The target was the medium/long-chain acyl-CoA thioesterase YigI from Rhodobacterales.

Target sequence: MPLTAADAQTFLPTGFAPWVRALNLTITGISPTGATLTMPITDDLARMGGIISGQALAAMADTAMVFACFGQMDGFKPVATTNLDTQFLRPGTGDLIRCDAEIVRAGKALIFARATMVALPSDKAVATATATFFVP

Starting nanobody sequence: QLQLVESGGGLVQAGGSLRLSCTASGSVIGMGWFRQGPGKEREFVAYIVVVDRTTYYADSVKGRFTISRDNAKNTLYLQMNSLKSEDTAVYYCAADDEERIGRRVWGKGTRVTVSS

Predicted complex (target, then binder):
């Protein structure tokens, strides 16, 4: 049985460091091909003017791609991020950030993923990321 | 393959109402409406998230348009009230594919013309 978004949401507070919980992430989709998450643009995560911080975007992308790995593996098996490359395209403003994390390639030892982040409601792209994960 | 079938467009006088429909053939993370007016870029109108039913609206349509979804029929609706000439556009249904994360599927569009 494939993992569900509800399963992933329940796992989040047990599988990640406490400060990751401060992102207030919601898993809205998960499948063998990836995961989709949202993150509200809150005062704690935004700079003056309501612009989401690059640190929050990078942390969201890393977390979302880990959930993409969980979807691909159909299980909450530990993985380790070996690299993360994030490009910031435009200021992120609005209500929330949606991150679509996709599996690019999954081998025995390494999983390659990418993520695209858009701001809502504008639906404009604010960041992209790529990452590689080691499977112990 | 996720497919979308739209209906409900047409000609309506300013101040009138229309209801757009869009049926999806497969599992979706969420669905929404976008529109493209003459000589303009495609713009966001409204979106609904399936898992938590959260809705989002462009500022230009808040209070006039209502997005909703019939889960049993996998059908998205956009109730458009108090229509203005500025609402004239081709309206596109969009759905985010749950089986292929990152894939957004678009309908062929349905024309809405608001006469003054």
């Amino acid at each position: 049985m494939p993992l569900t978004a509800a399963d992933a949401q329940t796992f989040l507070p047990t599988g990640f460091a406490p400060w990751v919980r401060a992102l207030n992430l919601t898993i809205t989709g998960i499948s063998p091909t990836g995961a989709t998450l949202t993150m509200p643009i809150t005062d704690d995560l935004a700079r003056m003017g309501g612009i989401i911080s690059g640190q929050a975007l990078a942390a969201m992308a890393d977390t979302a791609m880990v959930f993409a790995c969980f979807g691909q593996m159909d299980g909450f098996k530990p993985v380790a991020t070996t690299n993360l490359d994030t490009q910031f395209l435009r200021p992120g403003t609005g209500d929330l950030i949606r991150c679509d994390a996709e599996i690019v390639r999954a081998g025995k030892a390494l999983i390659f993923a990418r993520a695209t982040m858009v701001a809502l409601p504008s639906d404009k792209a604010v960041a992209t990321a790529t990452a590689t994960f080691f499977v112990p | 393959q996720l497919q979308l079938v739209e209906s409900g467009g047409g000609l309506v006088q300013a101040g009138g109402s229309l209801r757009l429909s869009c049926t999806a053939s497969g599992s979706v993370i969420g669905m929404g409406w976008f529109r493209q007016g003459p000589g303009k870029e495609r713009e966001f109108v409204a979106y609904i998230v399936v898992v938590d039913r959260t809705t989002y609206y462009a500022d230009s349509v808040k209070g006039r348009f209502t997005i909703s979804r019939d889960n049993a029929k996998n059908t998205l609706y956009l109730q458009m009230n108090s229509l203005k000439s500025e609402d004239t556009a081709v309206y596109y249904c969009a759905a985010d594919d749950e089986e292929r994360i990152g894939r957004r599927v678009w309908g062929k569009g349905t024309r809405v013309t608001v006469s003054s």

All structures and outcomes described here were computed predictions, not laboratory measurements.

The first mutant carried V51->L, at a binder valine that only grazed target I27 and T28. It underperformed the starting design in silico by a wide margin. No reliable pose was predicted, so the cause was uncertain, though the longer leucine may have crowded the target strand.

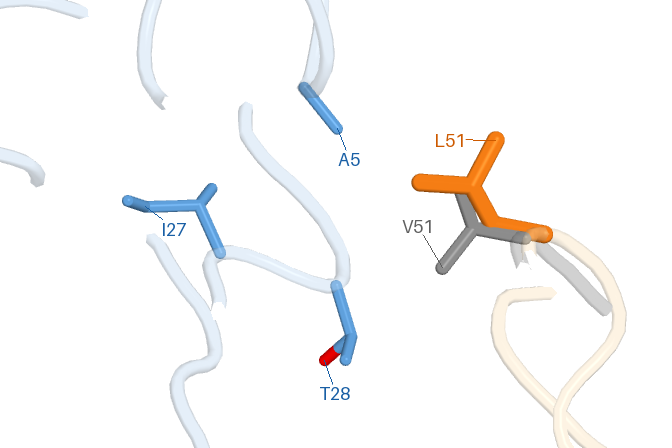
V51->L overlaid on the earlier pose, with the old side chain in gray, the new one in orange, and target A5, I27 and T28 in blue. These views use one predicted model apiece and draw its polar contacts as dashes; the text counts only contacts that most of the models share.

The substitution I101->Y changed a residue that lay against target T33, G34 and A35 and made a backbone hydrogen bond to T33. It was computed to be strongly unfavorable. The complex could not be modelled with confidence, perhaps because an aromatic ring did not fit where this target loop ran into a strand.

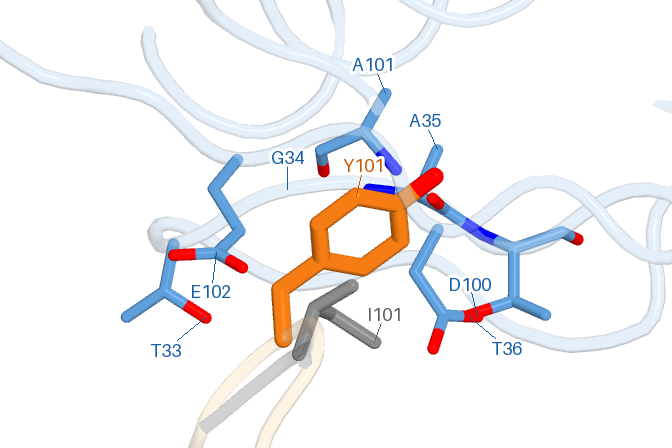
I101->Y overlaid on the earlier pose, near target T33 to T36 and D100 to E102.

In G102->Y, tyrosine replaced a glycine that lightly brushed target D100 and E102. This mutant underperformed badly in silico, and its placement on the target was uncertain. Glycine has no side chain and permits unusual backbone angles, and either property could have mattered.

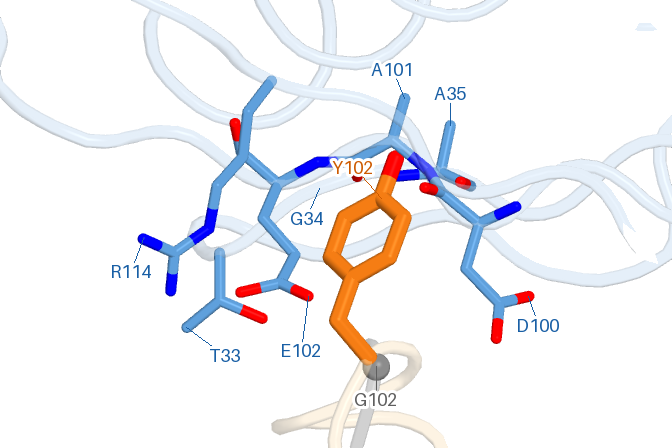
G102->Y overlaid on the earlier pose, with target residues including D100, E102 and R114.

G102->A added only a methyl group to the same glycine beside target D100 and E102. The substitution was computed to be unfavorable, though less so than tyrosine, and the starting design remained the running best. Again no dependable pose emerged, suggesting that even a small side chain was hard to accommodate.

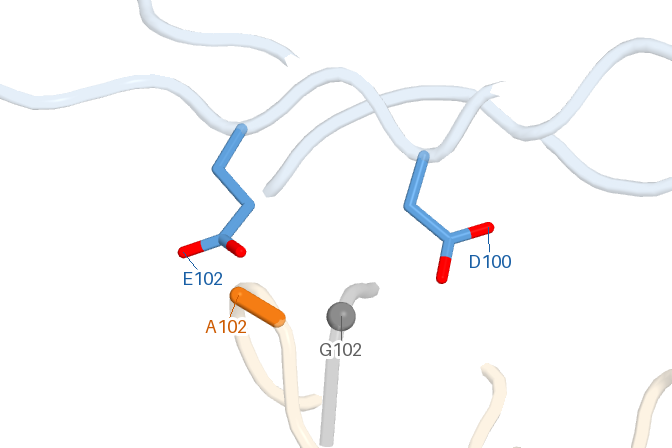
G102->A overlaid on the earlier pose, beside target D100 and E102.

V49->I lengthened a valine that rested on target T28. The mutant greatly outperformed the starting design in silico and became the running best. Isoleucine kept the T28 contact, while binder I29 gained packing against target T36, and binder Y56 against target L120. The extra carbon probably improved the fit over the target's strands while preserving valine's branched shape, letting neighboring side chains settle against the surface.

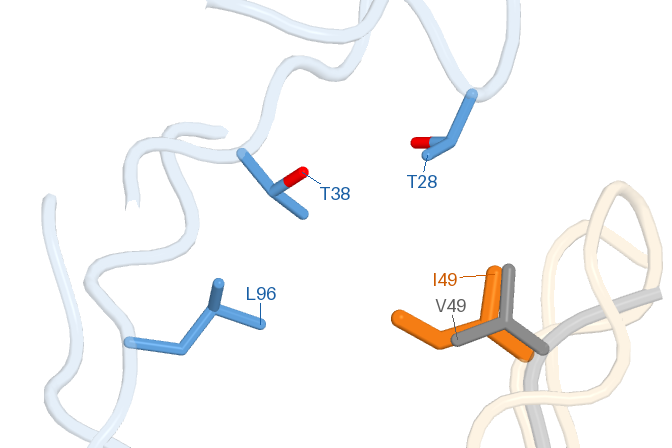
V49->I with target T28, T38 and L96.

With I49 carried forward, D96->Y replaced an aspartate that lay against target R98 and formed a salt bridge with it. The change was computed to be highly unfavorable, and no trustworthy complex was obtained. Loss of the charge pair was a likely cause, although the bulk of the ring could have contributed.

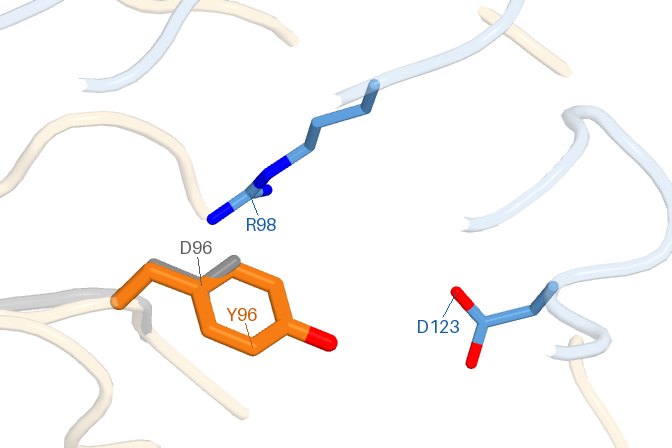
D96->Y overlaid on the earlier pose, near target R98 and D123.

D96->T exchanged the same partner of target R98 for a small, neutral, polar residue. It too underperformed severely in silico and left the pose unresolved. Since small and large replacements fared alike, the missing negative charge was the simplest explanation. That charge may also have eased the close approach of binder R104 to target R98, both positive.

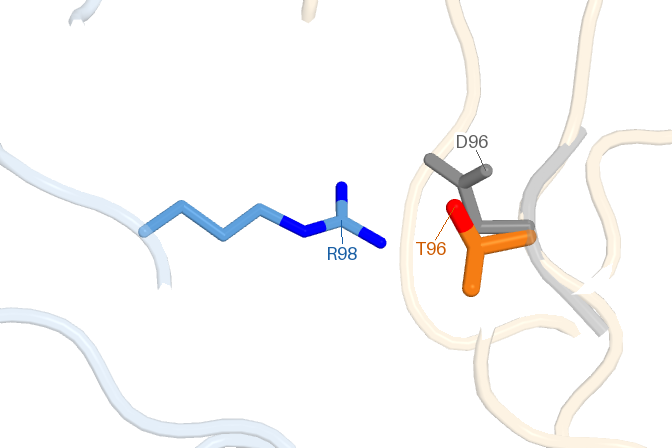
D96->T overlaid on the earlier pose, beside target R98.

I101->P put proline at the position that covered target T33 to A35 and shared a backbone hydrogen bond with T33. The computed effect was strongly unfavorable, with no credible placement of the nanobody. Proline lacks an amide hydrogen and constrains the main chain, so it may have disturbed both hydrogen bonding and packing.

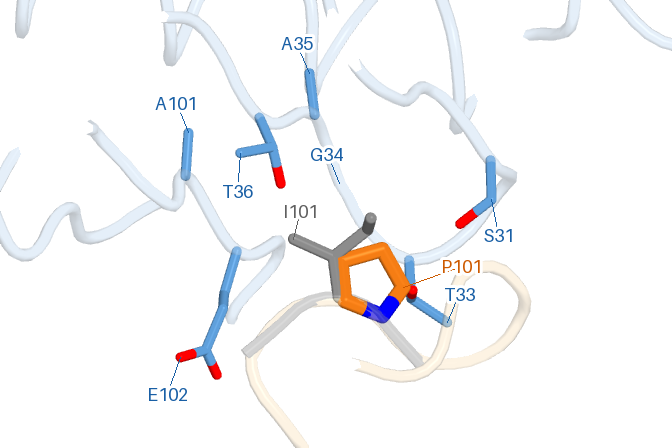
I101->P overlaid on the earlier pose, with target residues including S31, T33, G34 and A35.

G102->A was next made in the I49 background, where the glycine still skimmed target D100 and E102. The mutant underperformed the running best in silico by a large margin. This time a pose was obtained, with alanine pressed against target E102. The added contact evidently did not compensate for losing glycine, whose small size or flexibility the binder loop seemed to need.

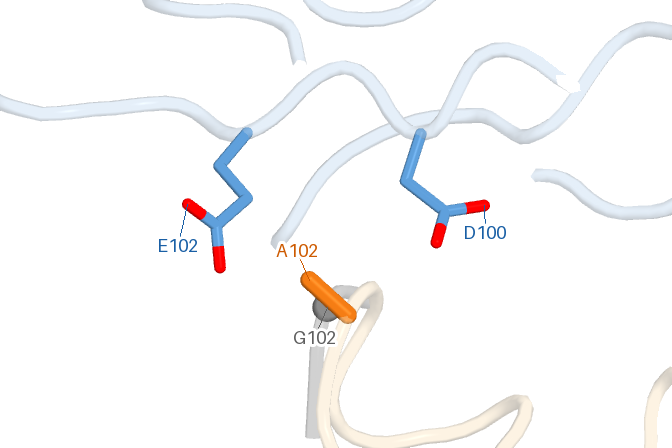
G102->A with target D100 and E102.

E98->L altered a glutamate whose contact with the target was a backbone hydrogen bond to S31. It was computed to be favorable, and this mutant became the running best. Leucine retained the hydrogen bond and added packing against target G29. A glycine leaves part of a strand's surface uncovered, and a nonpolar side chain plausibly suited that patch better than a carboxylate.

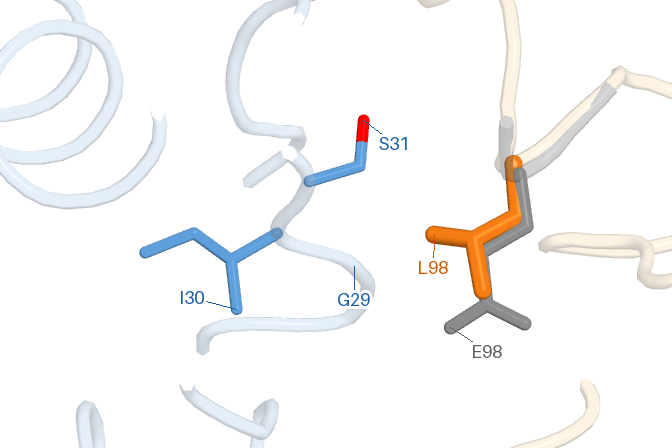
E98->L with target G29, I30 and S31.

I101->Y was then made alongside I49 and L98. Here the isoleucine touched target D100 as well as T33, G34 and A35, and kept its backbone hydrogen bond to T33. The substitution was again computed to be very unfavorable and gave no reliable pose. The changes elsewhere had apparently not made this site any more tolerant of a ring.

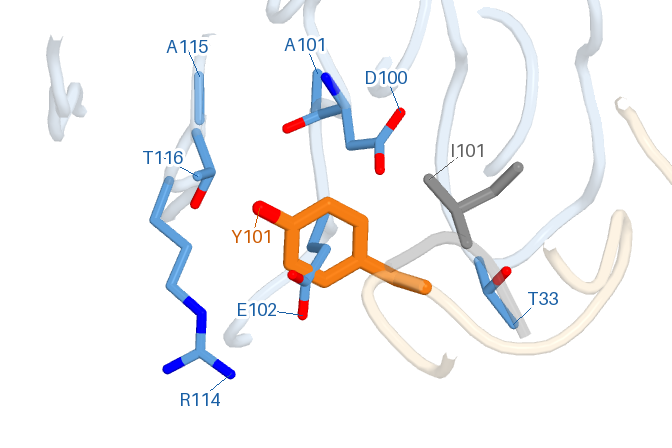
I101->Y overlaid on the earlier pose, near target T33, D100 to E102 and R114 to T116.

Y47->Q replaced a tyrosine that was hydrogen-bonded to target R98. In silico, the mutant underperformed markedly. Glutamine made only glancing contact with target R98 and L120, and binder I101 lost its packing against target D100. Although glutamine can accept hydrogen bonds, it probably lacked the reach and rigidity to do so here.

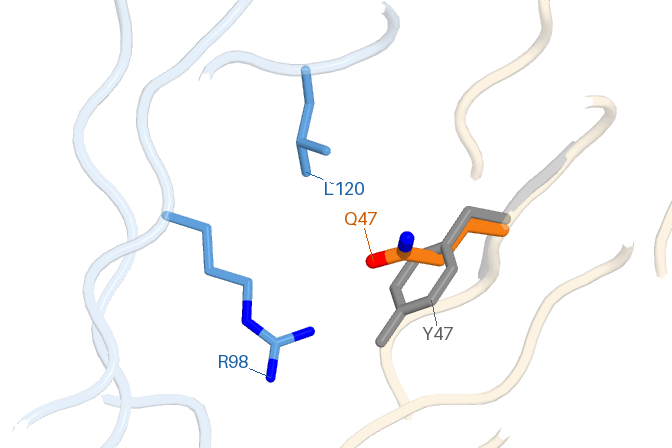
Y47->Q with target R98 and L120.

Y47->D put a negative charge in place of the same hydrogen-bonding partner of target R98. This was computed to be strongly unfavorable, and the nanobody could not be placed with confidence. Aspartate was presumably too short to pair with the arginine from this position, despite its complementary charge.

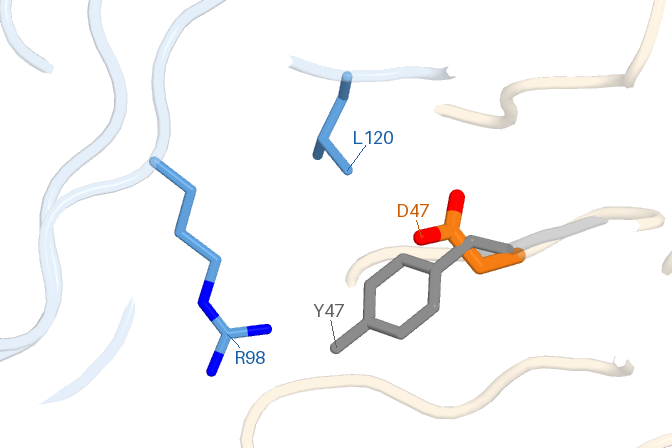
Y47->D overlaid on the earlier pose, near target R98 and L120.

Y47->N substituted a short, neutral amide for the tyrosine that met target R98. It underperformed in silico, though less severely than the other two replacements. Asparagine made no persistent target contact, and binder I101 again lost its packing on target D100. All three results were consistent with a need for tyrosine's reach, but the contacts did not explain why asparagine cost the least.

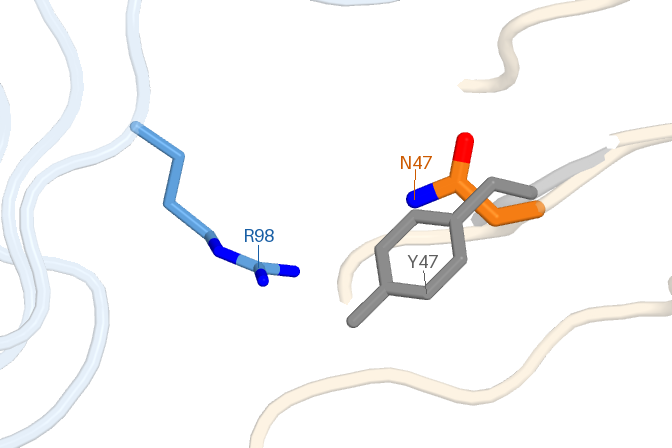
Y47->N with target R98.

I101->H placed an imidazole ring where isoleucine had lain against target T33, G34, A35 and D100. The outcome was computed to be highly unfavorable, without a well-defined complex. Histidine is smaller than tyrosine, so a flat shape or polarity may have been as troublesome here as bulk.

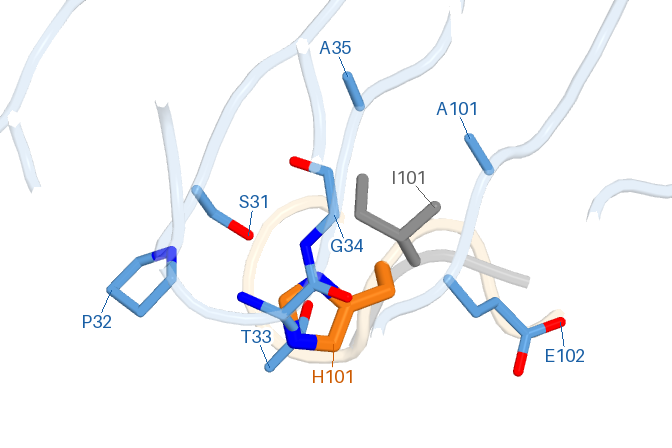
I101->H overlaid on the earlier pose, near target S31 to A35, A101 and E102.

R53->G removed the side chain of a binder arginine that had no lasting contact with the target. The mutant outperformed in silico and became the running best. Glycine made no lasting contact either, but binder F44 gained packing against target D123. The benefit appeared indirect, possibly arising from greater backbone freedom or reduced positive charge, and the contacts did not settle the cause.

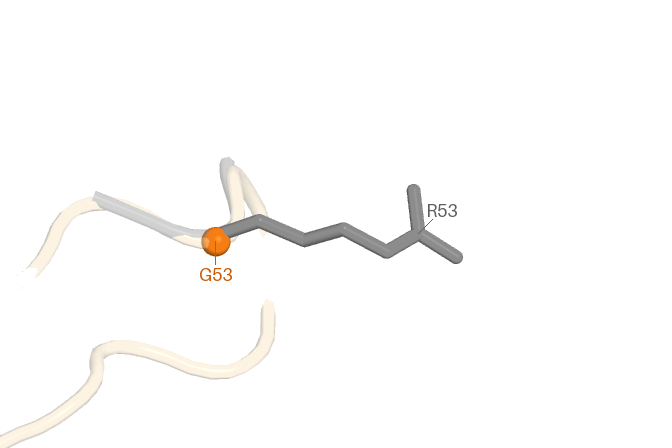
R53->G, with no target residue close enough to be drawn.

On the design carrying I49, G53 and L98, I101->E introduced a charge at the residue that packed against target T33 to A35 and made a backbone hydrogen bond to T33. It underperformed heavily in silico and yielded no convincing pose. A carboxylate is costly to remove from water, and this result, like the others at the position, suggested a site suited to isoleucine's aliphatic shape.

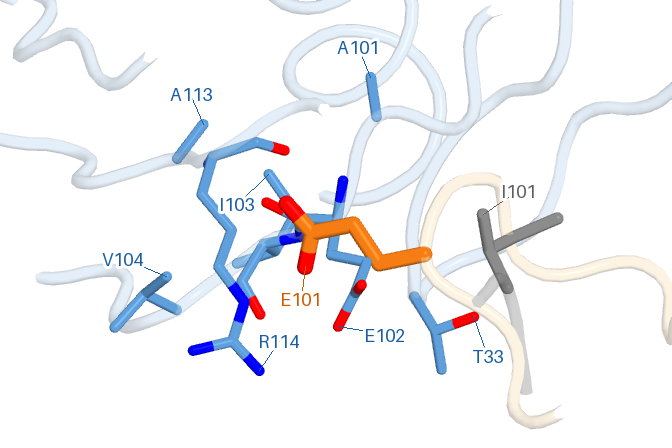
I101->E overlaid on the earlier pose, with target residues including T33, E102 and R114.

R100->Y changed a binder arginine that only brushed target T33. The substitution was computed to be about neutral, and the running best was kept. Tyrosine touched T33 just as lightly, which suggested that neither side chain contributed much to the interface.

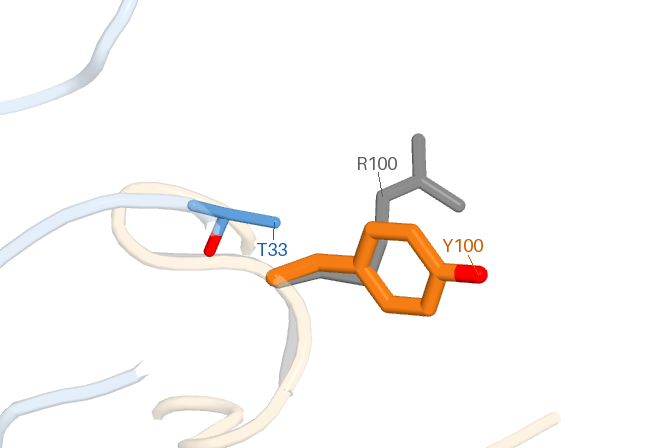
R100->Y with target T33.

The best design overall combined V49->I, R53->G and E98->L. It far outperformed the starting nanobody in silico, and its interface was predicted with confidence.

Final sequence: QLQLVESGGGLVQAGGSLRLSCTASGSVIGMGWFRQGPGKEREFVAYIIVVDGTTYYADSVKGRFTISRDNAKNTLYLQMNSLKSEDTAVYYCAADDLERIGRRVWGKGTRVTVSS

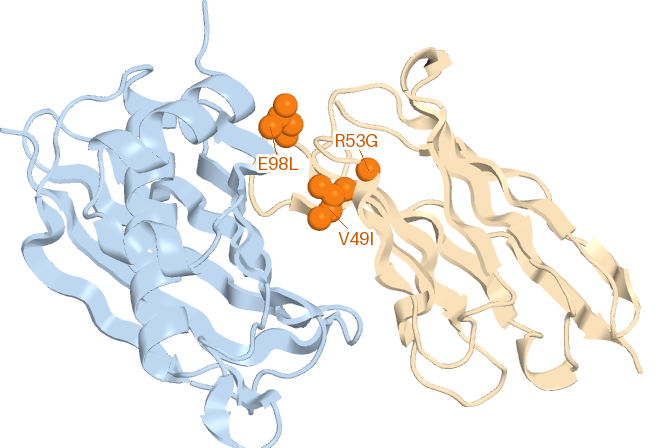
The whole final complex, with the target in pale blue, the binder in pale orange, and the side chains that differ from the start as orange spheres.

The predictions favored a binder that laid aliphatic side chains across the target's threonine- and glycine-rich strands. Binder I29, I49 and V51 gathered on target T28, with I29 also reaching target T36, while binder L98 covered target G29 and binder I101 covered target T33 to A35. Backbone hydrogen bonds joined binder L98 to target S31, and binder E99 and I101 to target T33. The preferred size depended on the position, since isoleucine did better than valine at 49, whereas leucine did much worse than valine at 51.

Around target R98, the predictions favored a negative charge at binder position 96 and a long-reaching tyrosine at 47. Beside this polar center, binder F34, F44 and Y56 supplied aromatic packing over target D95, L96, L120, P121 and D123, and binder R104 formed a salt bridge with target D123, although these positions were not varied. Glycine was preferred to arginine at binder position 53, and position 100 accepted arginine or tyrosine. The binder changes to avoid, by these predictions, were a neutral residue at 96, a shorter polar residue at 47, an aromatic, acidic or proline residue at 101, and even a small side chain in place of G102.